# Substitutions in a minibinder against an M23 family metallopeptidase

The target is an M23 family metallopeptidase from Chloroflexia, or possibly one domain of it.

Target sequence: MTATATATATATATATATATATEVPSSTATNAPRATPTSAQATLTAAPAAEPGSGPEPPAVAFTYVFPVQGAQVSYGASHHDYPATDIFCAQGSQFVAPTGGVVDFVSREDVWDPAADDPAVRGGIAVAMVGDDGVRYYGSHLSAVADGIAPGVRVVTGQLLGLTGKSGNARSTPPHLHFGISHPTAADDWQVRRGEVSPYPYLKAWQRGENITPALP

Starting binder sequence: QQSDEDIEETASEFETAEAYERKMRQFFDARIREAREAGEEDQARHFERMKQQYLRRGRRVFRRRAQQ

In silico complex, binder last:
Amino acid sequence: MTATATATATATATATATATATEVPSSTATNAPRATPTSAQATLTAAPAAEPGSGPEPPAVAFTYVFPVQGAQVSYGASHHDYPATDIFCAQGSQFVAPTGGVVDFVSREDVWDPAADDPAVRGGIAVAMVGDDGVRYYGSHLSAVADGIAPGVRVVTGQLLGLTGKSGNARSTPPHLHFGISHPTAADDWQVRRGEVSPYPYLKAWQRGENITPALP
Amino acid sequence: QQSDEDIEETASEFETAEAYERKMRQFFDARIREAREAGEEDQARHFERMKQQYLRRGRRVFRRRAQQ
């Protein structure tokens, strides 16, 4: 499939552009062991007292998770100085995937960061955020491209390609990495919350081990 | 695969080797410190290796630029 350049202007929220990685590097080493079957599906929590049906209730809805960078060797640390987030270092063009199923709520398809202005709202450059079915917003920035068909309102499944990692925004002068943030799903344009509220680090470690731990939002 | 091309692209954002090395040292030293404060010594060693790779390969990039 040929790549189609349909980028439309504007650094904020809703942009539709077609970007497809036609050749991703073969999966060599992803760091994580392969995920095992989920032990249960968690319901929207407030466990109903009564069990419908005659057999044991299906397990409460359990969400499944994957590490948000796939097909690449990764390296990441425990903290981010200004606010809770994790920079996941990986080769430019690595796969940024949905860590769990949900709906896309924010897409930026253009890198409009200007180092002289250093507007914090656009430091992330090309980026995607989604709200998981678990009620958590997941955000990845510094992308080189957004995947075809990814736009606000689009449903995605666990492991679905959201974009390719890169160096856009203020990562232009650093090693390539995905800025990964976990937050409450406030308004999609609420960049101050979207960029990160809760450290992803323990969840990234768990998902890398194949454990389906749902982030806790305070 | 990722390292040489990524390093060259990063280095192209800098006018001088000094500016590049200052930024890379600052960047990696912060990550190394954070990893050690978290007790993640393997991660700290990995960032130290990345730091040395970026410094060594960056010097080669700037030497090539000076010879042109």
């Amino acid at each position: 499939m040929t790549a189609t350049a349909t980028a439309t202007a504007t650094a904020t929220a809703t942009a539709t552009a077609t970007a497809t990685a036609t050749e991703v590097p073969s999966s060599t080493a992803t760091n994580a062991p392969r995920a095992t079957p989920t032990s249960a599906q968690a319901t929207l929590t407030a466990a109903p007292a009564a069990e419908p049906g005659s057999g044991p209730e299906p397990p409460a809805v359990a969400f499944t998770y994957v590490f948000p960078v796939q097909g690449a060797q990764v390296s990441y640390g425990a903290s981010h100085h200004d606010y809770p987030a994790t920079d996941i270092f990986c080769a430019q063009g690595s796969q940024f995937v949905a860590p769990t199923g949900g709906v896309v709520d924010f897409v930026s398809r253009e890198d409009v960061w200007d180092p002289a202005a250093d507007d914090p709202a656009v430091r992330g450059g090309i980026a995607v955020a989604m709200v998981g079915d678990d009620g958590v917003r997941y955000y990845g920035s510094h992308l080189s491209a957004v995947a075809d068909g990814i736009a606000p309102g689009v449903r995605v499944v666990t492991g679905q390609l959201l974009g390719l990692t890169g160096k856009s925004g203020n990562a232009r002068s650093t090693p390539p990495h995905l800025h990964f943030g976990i937050s409450h799903p406030t308004a999609a344009d609420d960049w101050q919350v979207r960029r990160g509220e809760v450290s992803p680090y323990p969840y990234l470690k768990a998902w890398q081990r194949g454990e389906n731990i749902t982030p806790a939002l305070p | 695969q990722q390292s040489d091309e990524d390093i060259e692209e990063t280095a192209s954002e800098f006018e001088t080797a000094e500016a590049y090395e200052r930024k890379m040292r600052q960047f990696f030293d912060a990550r190394i410190r954070e990893a050690r404060e978290a007790g993640e010594e393997d991660q700290a060693r990995h960032f130290e290796r990345m730091k040395q790779q970026y410094l060594r390969r960056g010097r080669r990039v700037f030497r090539r630029r000076a010879q042109q």

Every structure and every change in binding described here is a computed prediction, not a measurement.

1. Problem: The binder's Asp42, in helix 3, makes no lasting contact with the target. Is predicted binding gained or reduced with Asp42→Glu? Solution: Neither; it is about unchanged. Glutamate keeps the charge and, though longer, finds no partner either. The starting binder remains the best design so far.

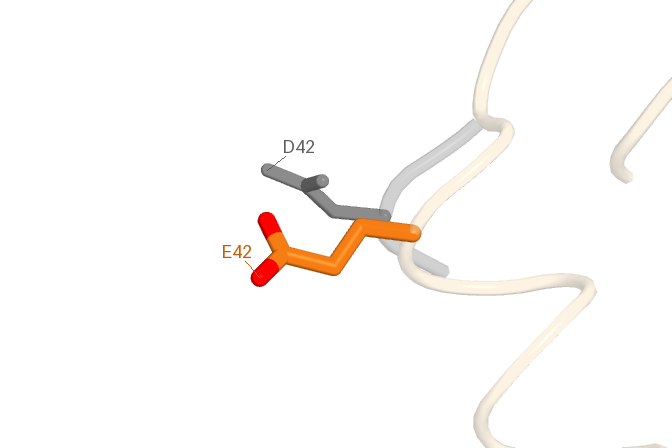
Asp42→Glu, with the old side chain gray and the new one orange; target residues, blue in these close-ups, are too distant to appear here. Throughout, dashed lines are the polar contacts of just the one model drawn; some don't hold up in repeat predictions, and the text doesn't count them.

2. Problem: The binder's loop residue Glu40 lies against target Tyr201 and hydrogen-bonds to it, while Asp42 has no partner. After Glu40→Asp + Asp42→Glu, how well is this binder expected to bind? Solution: Probably better than before. Asp40 keeps the hydrogen bond and adds a salt bridge to target Lys205. The binder shifts, so that its Gln2 and Asp6 hydrogen-bond to the target backbone at Cys90 and Gln92, while its His46 eases away from target Ser75. Since Asp42→Glu alone is neutral, the shorter acid at position 40 is the likelier cause. Both substitutions are carried forward.

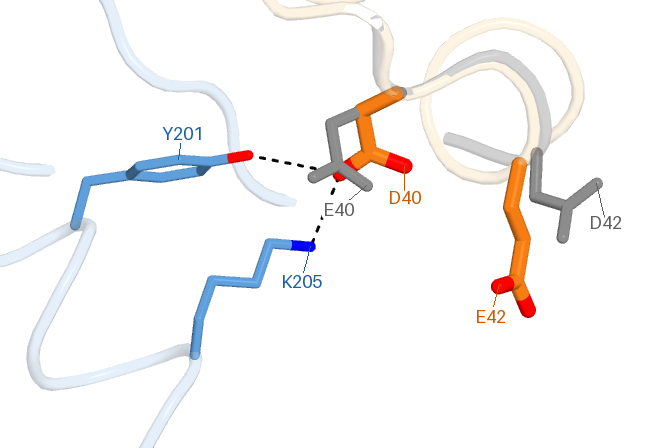
Glu40→Asp + Asp42→Glu, with target Tyr201 and Lys205 and the old binder overlaid on the new pose.

3. Problem: Arg31, in the binder's helix 2, rests on target Phe89. Would the Arg31→Gln mutant be a stronger or a weaker candidate for binding? Solution: Far weaker, the prediction suggests. Glutamine still meets Phe89, but the binder moves. Its Gln2 and Asp6 lose their bonds to the target backbone, and Gln2 leaves target Pro176. Arginine's length and charge may help position the whole binder, and it stays.

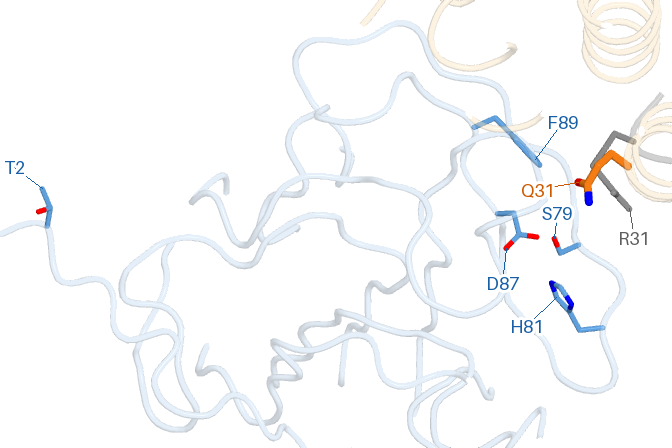
Arg31→Gln, with target Ser79, His81, Asp87 and Phe89.

4. Problem: Along binder helix 2, Arg31 touches target Phe89 and Glu34 touches target Ser79. Would ordering Arg31→Trp + Glu34→Leu give us a better binder than we have now? Solution: No, it is predicted to be much worse. Tryptophan spreads across target Gly77, Ser79, Asp87 and Phe89, while leucine only grazes target Ala78 and His80. Two hydrophobic replacements may suit this partly polar patch poorly. Their effects cannot be separated, although both mutants lacking Arg31 fare badly.

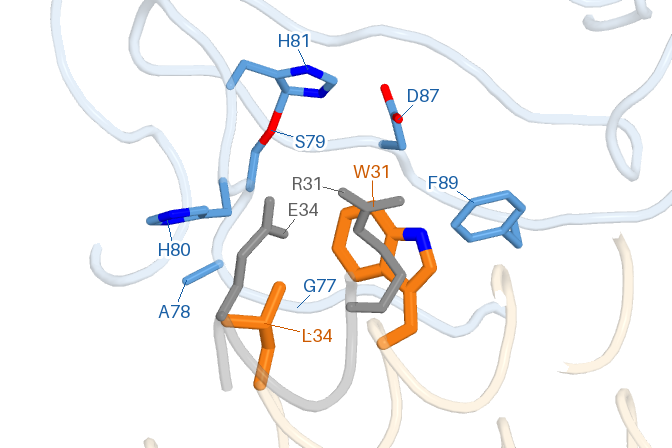
Arg31→Trp + Glu34→Leu, with target Gly77 through His81, Asp87 and Phe89.

5. Problem: His46, in binder helix 3, only brushes target Val74 and Ser75. Would His46→Asn count as an affinity-maturing change? Solution: Yes, predicted affinity improves. The smaller, polar asparagine makes just a glancing contact with Ser75, so the contacts do not explain the gain. This mutant becomes the best design so far.

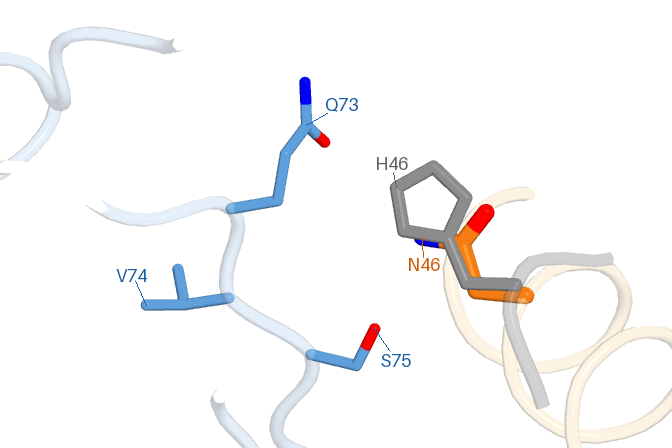
His46→Asn, with target Gln73, Val74 and Ser75.

6. Problem: Phe27, in binder helix 2, sits against target Phe89, Thr174 and Pro175. Is modelled binding gained or reduced with Phe27→Ile? Solution: Gained. Isoleucine meets the same residues, though binder Thr10 loses its contact with target Ser173. This largely nonpolar patch apparently needs no aromatic ring at position 27, and a compact, branched side chain may fit it more comfortably. Ile27 is carried forward.

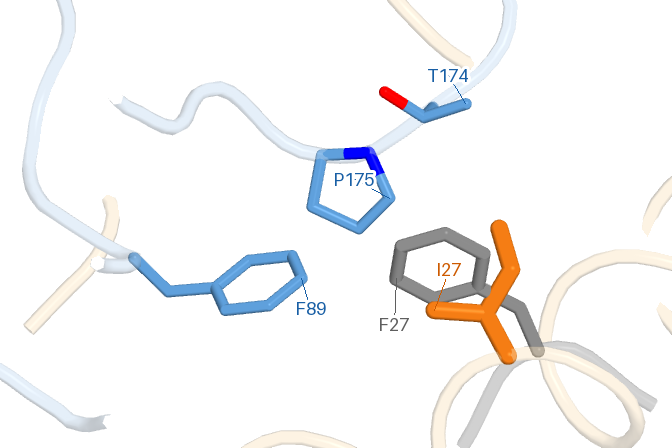
Phe27→Ile, with target Phe89, Thr174 and Pro175.

7. Problem: Thr10, in binder helix 1, nestles against target Thr174 and hydrogen-bonds to its backbone and to target Lys167. Lys23, in binder helix 2, skims target Ser173 and Thr174. After Thr10→Lys + Lys23→His, how well is the binder predicted to bind? Solution: Probably far less well than before. Lys10 bonds to the target backbone at Arg172 and Thr174, and His23 at Ser173, but Lys10 also puts a positive charge beside Lys167. Binder Asp6 and Glu9 form salt bridges with Lys167, while Asp6 loses its bonds to target Gln92 and binder Gln2 leaves target Pro176. Repulsion and this rearrangement plausibly outweigh the new bonds, though neither substitution is tested alone.

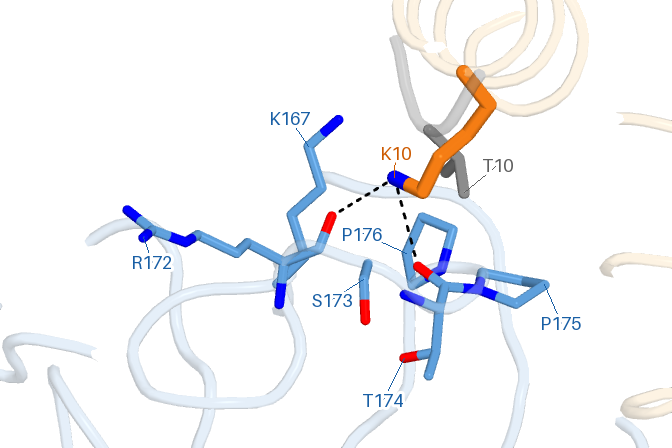
Thr10→Lys, with target Lys167 and Arg172 through Pro176.

8. Problem: The binder's loop residue Phe14 leans on target Ser173. Would Phe14→Leu make a stronger or a weaker candidate? Solution: Weaker, going by the prediction. Leucine still reaches Ser173, which also gains a contact from binder Thr10 and a hydrogen bond from binder Lys23. The contacts alone do not account for the decline; perhaps the broad ring supports the loop better.

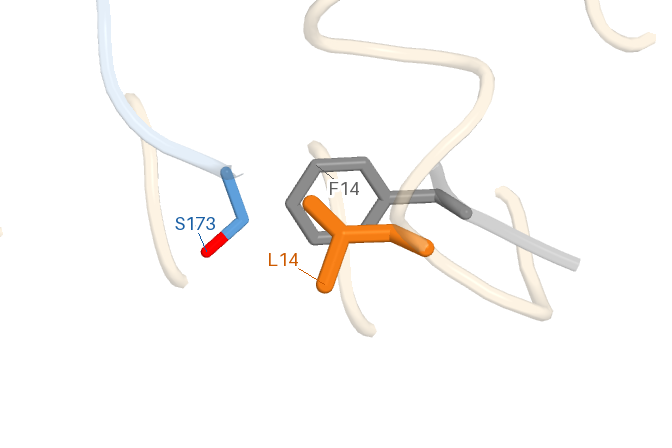
Phe14→Leu, with target Ser173.

9. Problem: Glu37, in binder helix 2, has no persistent partner on the target. Would ordering Glu37→Ser give us a better binder? Solution: No, the prediction is for an equivalent one. Serine does not engage the target either, which probably explains why losing the charge matters little. The best design so far keeps Glu37.

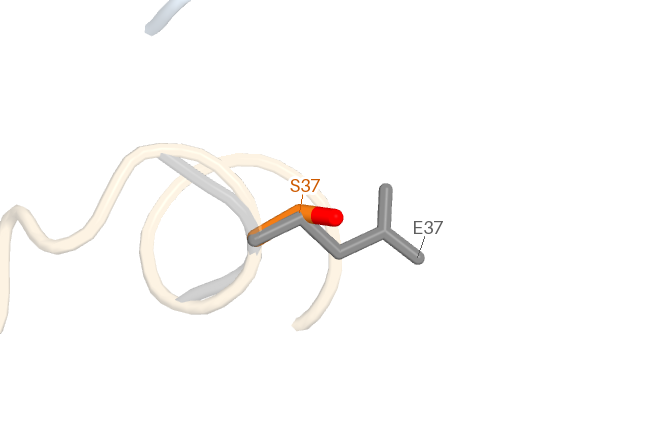
Glu37→Ser, with the old binder overlaid on the new pose and no target residue near enough to draw.

10. Problem: Phe47, in binder helix 3, covers target Ser75, Tyr76 and Phe89, whereas binder Glu37 stays clear of the target. Would Glu37→Val + Phe47→Ile mature affinity? Solution: No, it erodes predicted affinity. Ile47 holds on to Tyr76 alone. Binder Gln1 and Phe28 pick up target Gln73 and Phe89, respectively, without making up the difference. Losing the ring's reach is the likelier cause, but valine is a poor helix former and may contribute at position 37.

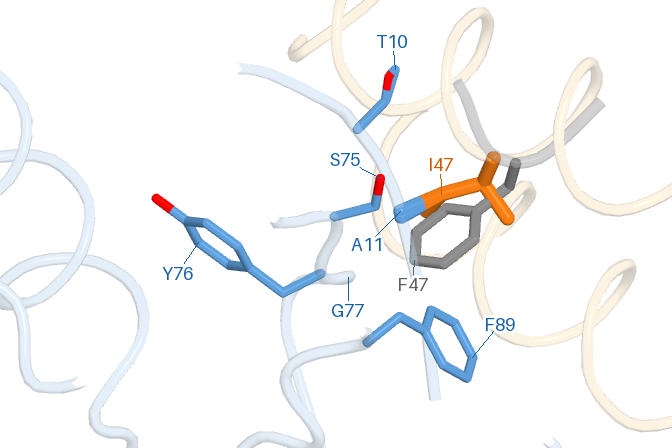
Phe47→Ile, with target Ser75, Tyr76, Gly77 and Phe89.

11. Problem: Gln43, in binder helix 3, hydrogen-bonds to the backbone of target Tyr76. Is computed binding gained or reduced with Gln43→Arg? Solution: Reduced. Arginine keeps that bond, binder Glu34 gains one to the backbone of target Ala78, and binder Thr10 touches target Ser173. However, the salt bridge from binder Asp40 to target Lys205 disappears. The added positive charge may disturb that nearby pair, so the neutral glutamine stays.

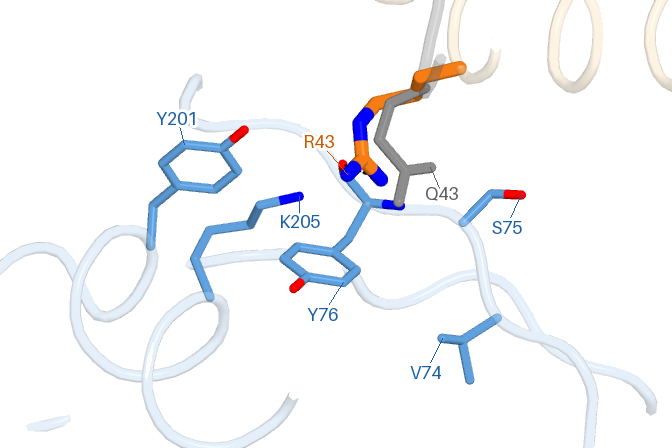
Gln43→Arg, with target Val74, Ser75, Tyr76, Tyr201 and Lys205.

12. Problem: Binder Thr10 hydrogen-bonds to target Lys167 and to the backbone of target Thr174. After Thr10→Tyr, how well is this binder expected to bind? Solution: Probably much less well. Tyrosine lies on target Ser173 and Thr174 and bonds to the Ser173 backbone, but threonine's bonds are gone. Binder Asp6 again loses its bonds to target Gln92, and binder Gln2 trades target Pro176 for Ala91. A new bond from binder Asn46 to the backbone of target Val74 does not compensate. Since uncharged tyrosine brings much the same disruption as the lysine-containing mutant, size probably matters at position 10.

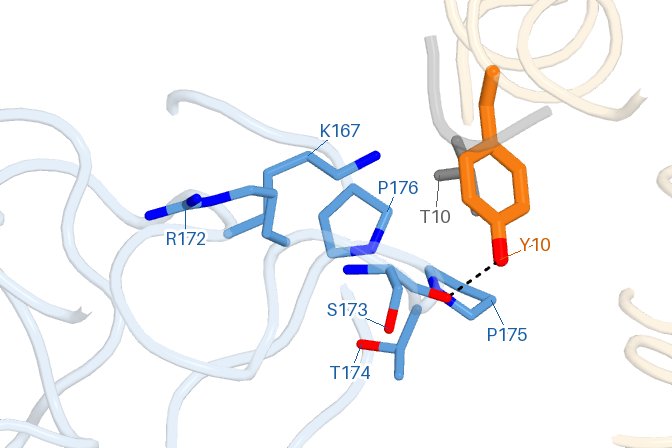
Thr10→Tyr, with target Lys167 and Arg172 through Pro176.

13. Problem: Glu9, in binder helix 1, hydrogen-bonds to target Gln92 and rests against target Lys167. Would the Glu9→Asp mutant be a stronger or a weaker candidate? Solution: Neither; it seems equivalent in the prediction. The shorter acid forms a salt bridge with Lys167, but both it and binder Asp6 give up bonds to the Gln92 side chain. Gain and loss may roughly cancel, and Glu9 is retained.

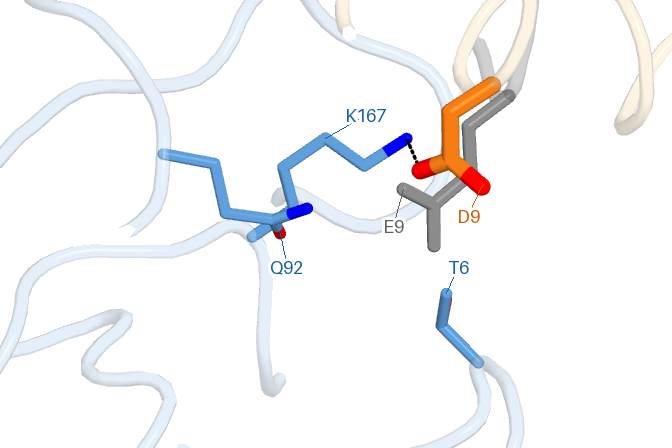
Glu9→Asp, with target Gln92 and Lys167.

14. Problem: Tyr54, in binder helix 3, lies against target Pro175. Would ordering Tyr54→Leu give us a better binder than we have now? Solution: No, a worse one is predicted. Leucine still touches Pro175, but binder Ile27 loses target Phe89 and Pro175, and binder Arg31 also loses Phe89. Binder Phe28 and Thr10 gain contacts with target Phe89 and Ser173, respectively. The larger tyrosine may brace its neighbors against the target.

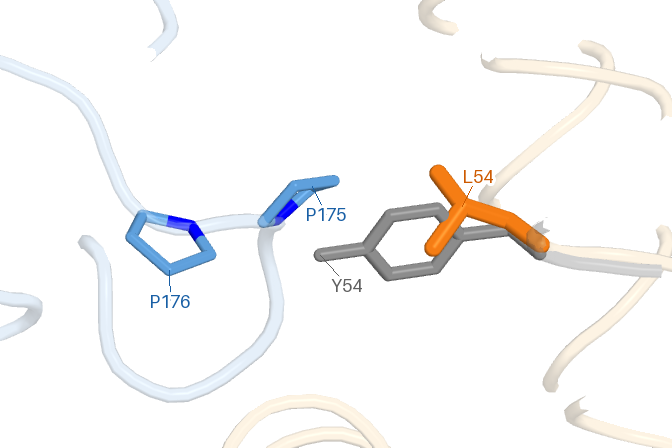
Tyr54→Leu, with target Pro175 and Pro176.

15. Problem: The ring of Phe14, in a binder loop, rests on target Ser173. Would Phe14→Val be considered affinity-maturing? Solution: No, modelled affinity falls. Valine scarcely reaches Ser173, although binder Thr10 and Lys23 now engage it. Leucine keeps its contact and also does worse, so the ring's size or shape seems to matter more than merely touching the serine.

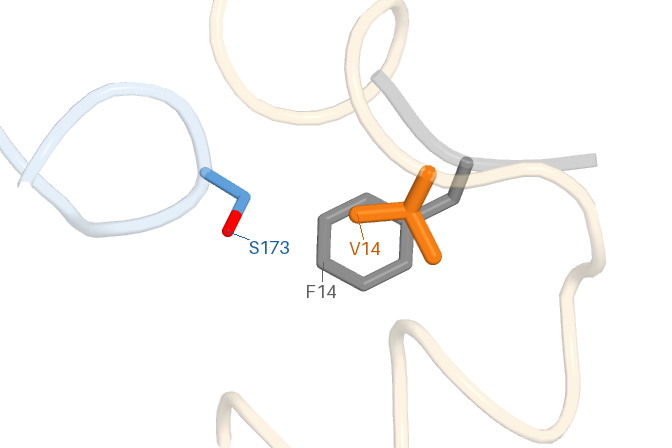
Phe14→Val, with target Ser173.

The best design overall is mutant 6, which carries Phe27→Ile + Glu40→Asp + Asp42→Glu + His46→Asn. It is predicted to bind far better than the starting binder, and its interface is modelled with confidence.

Final sequence: QQSDEDIEETASEFETAEAYERKMRQIFDARIREAREAGDEEQARNFERMKQQYLRRGRRVFRRRAQQ

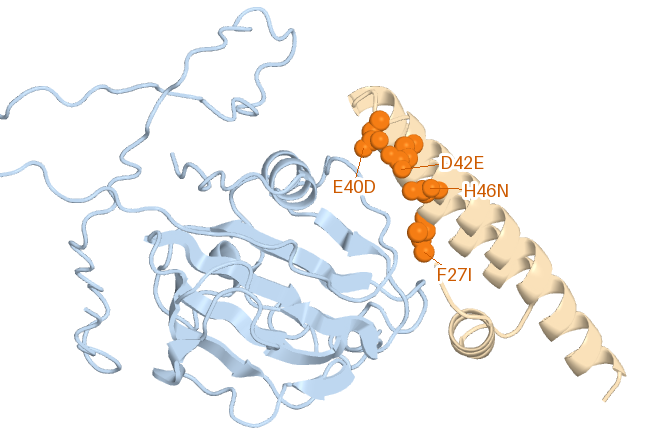
The final complex, with the target pale blue, the binder pale orange and the side chains that differ from the start as orange spheres.

What, then, does this target want? The predictions favor nonpolar cover for target Phe89 and Pro175, supplied by binder Met24, Ile27, Phe28, Phe47, Met50 and Tyr54. On the binder, they prefer isoleucine to phenylalanine at 27, but aromatic rings at 14, 54 and probably 47, and arginine at 31. Around this patch they favor polar partners: binder Gln2 and Asp6 for the target backbone at Cys90 and Gln92, a small threonine at 10 for target Lys167 and Thr174, aspartate at 40 for target Tyr201 and Lys205, and neutral glutamine at 43 for the backbone of target Tyr76.

Asparagine is favored at binder position 46 for unclear reasons, while either acid serves at 9 and 42, and serine is tolerated at 37. The predictions discourage bulk at 10, positive charge at 43, and swapping the favored rings for smaller aliphatic side chains, even when such changes add contacts elsewhere.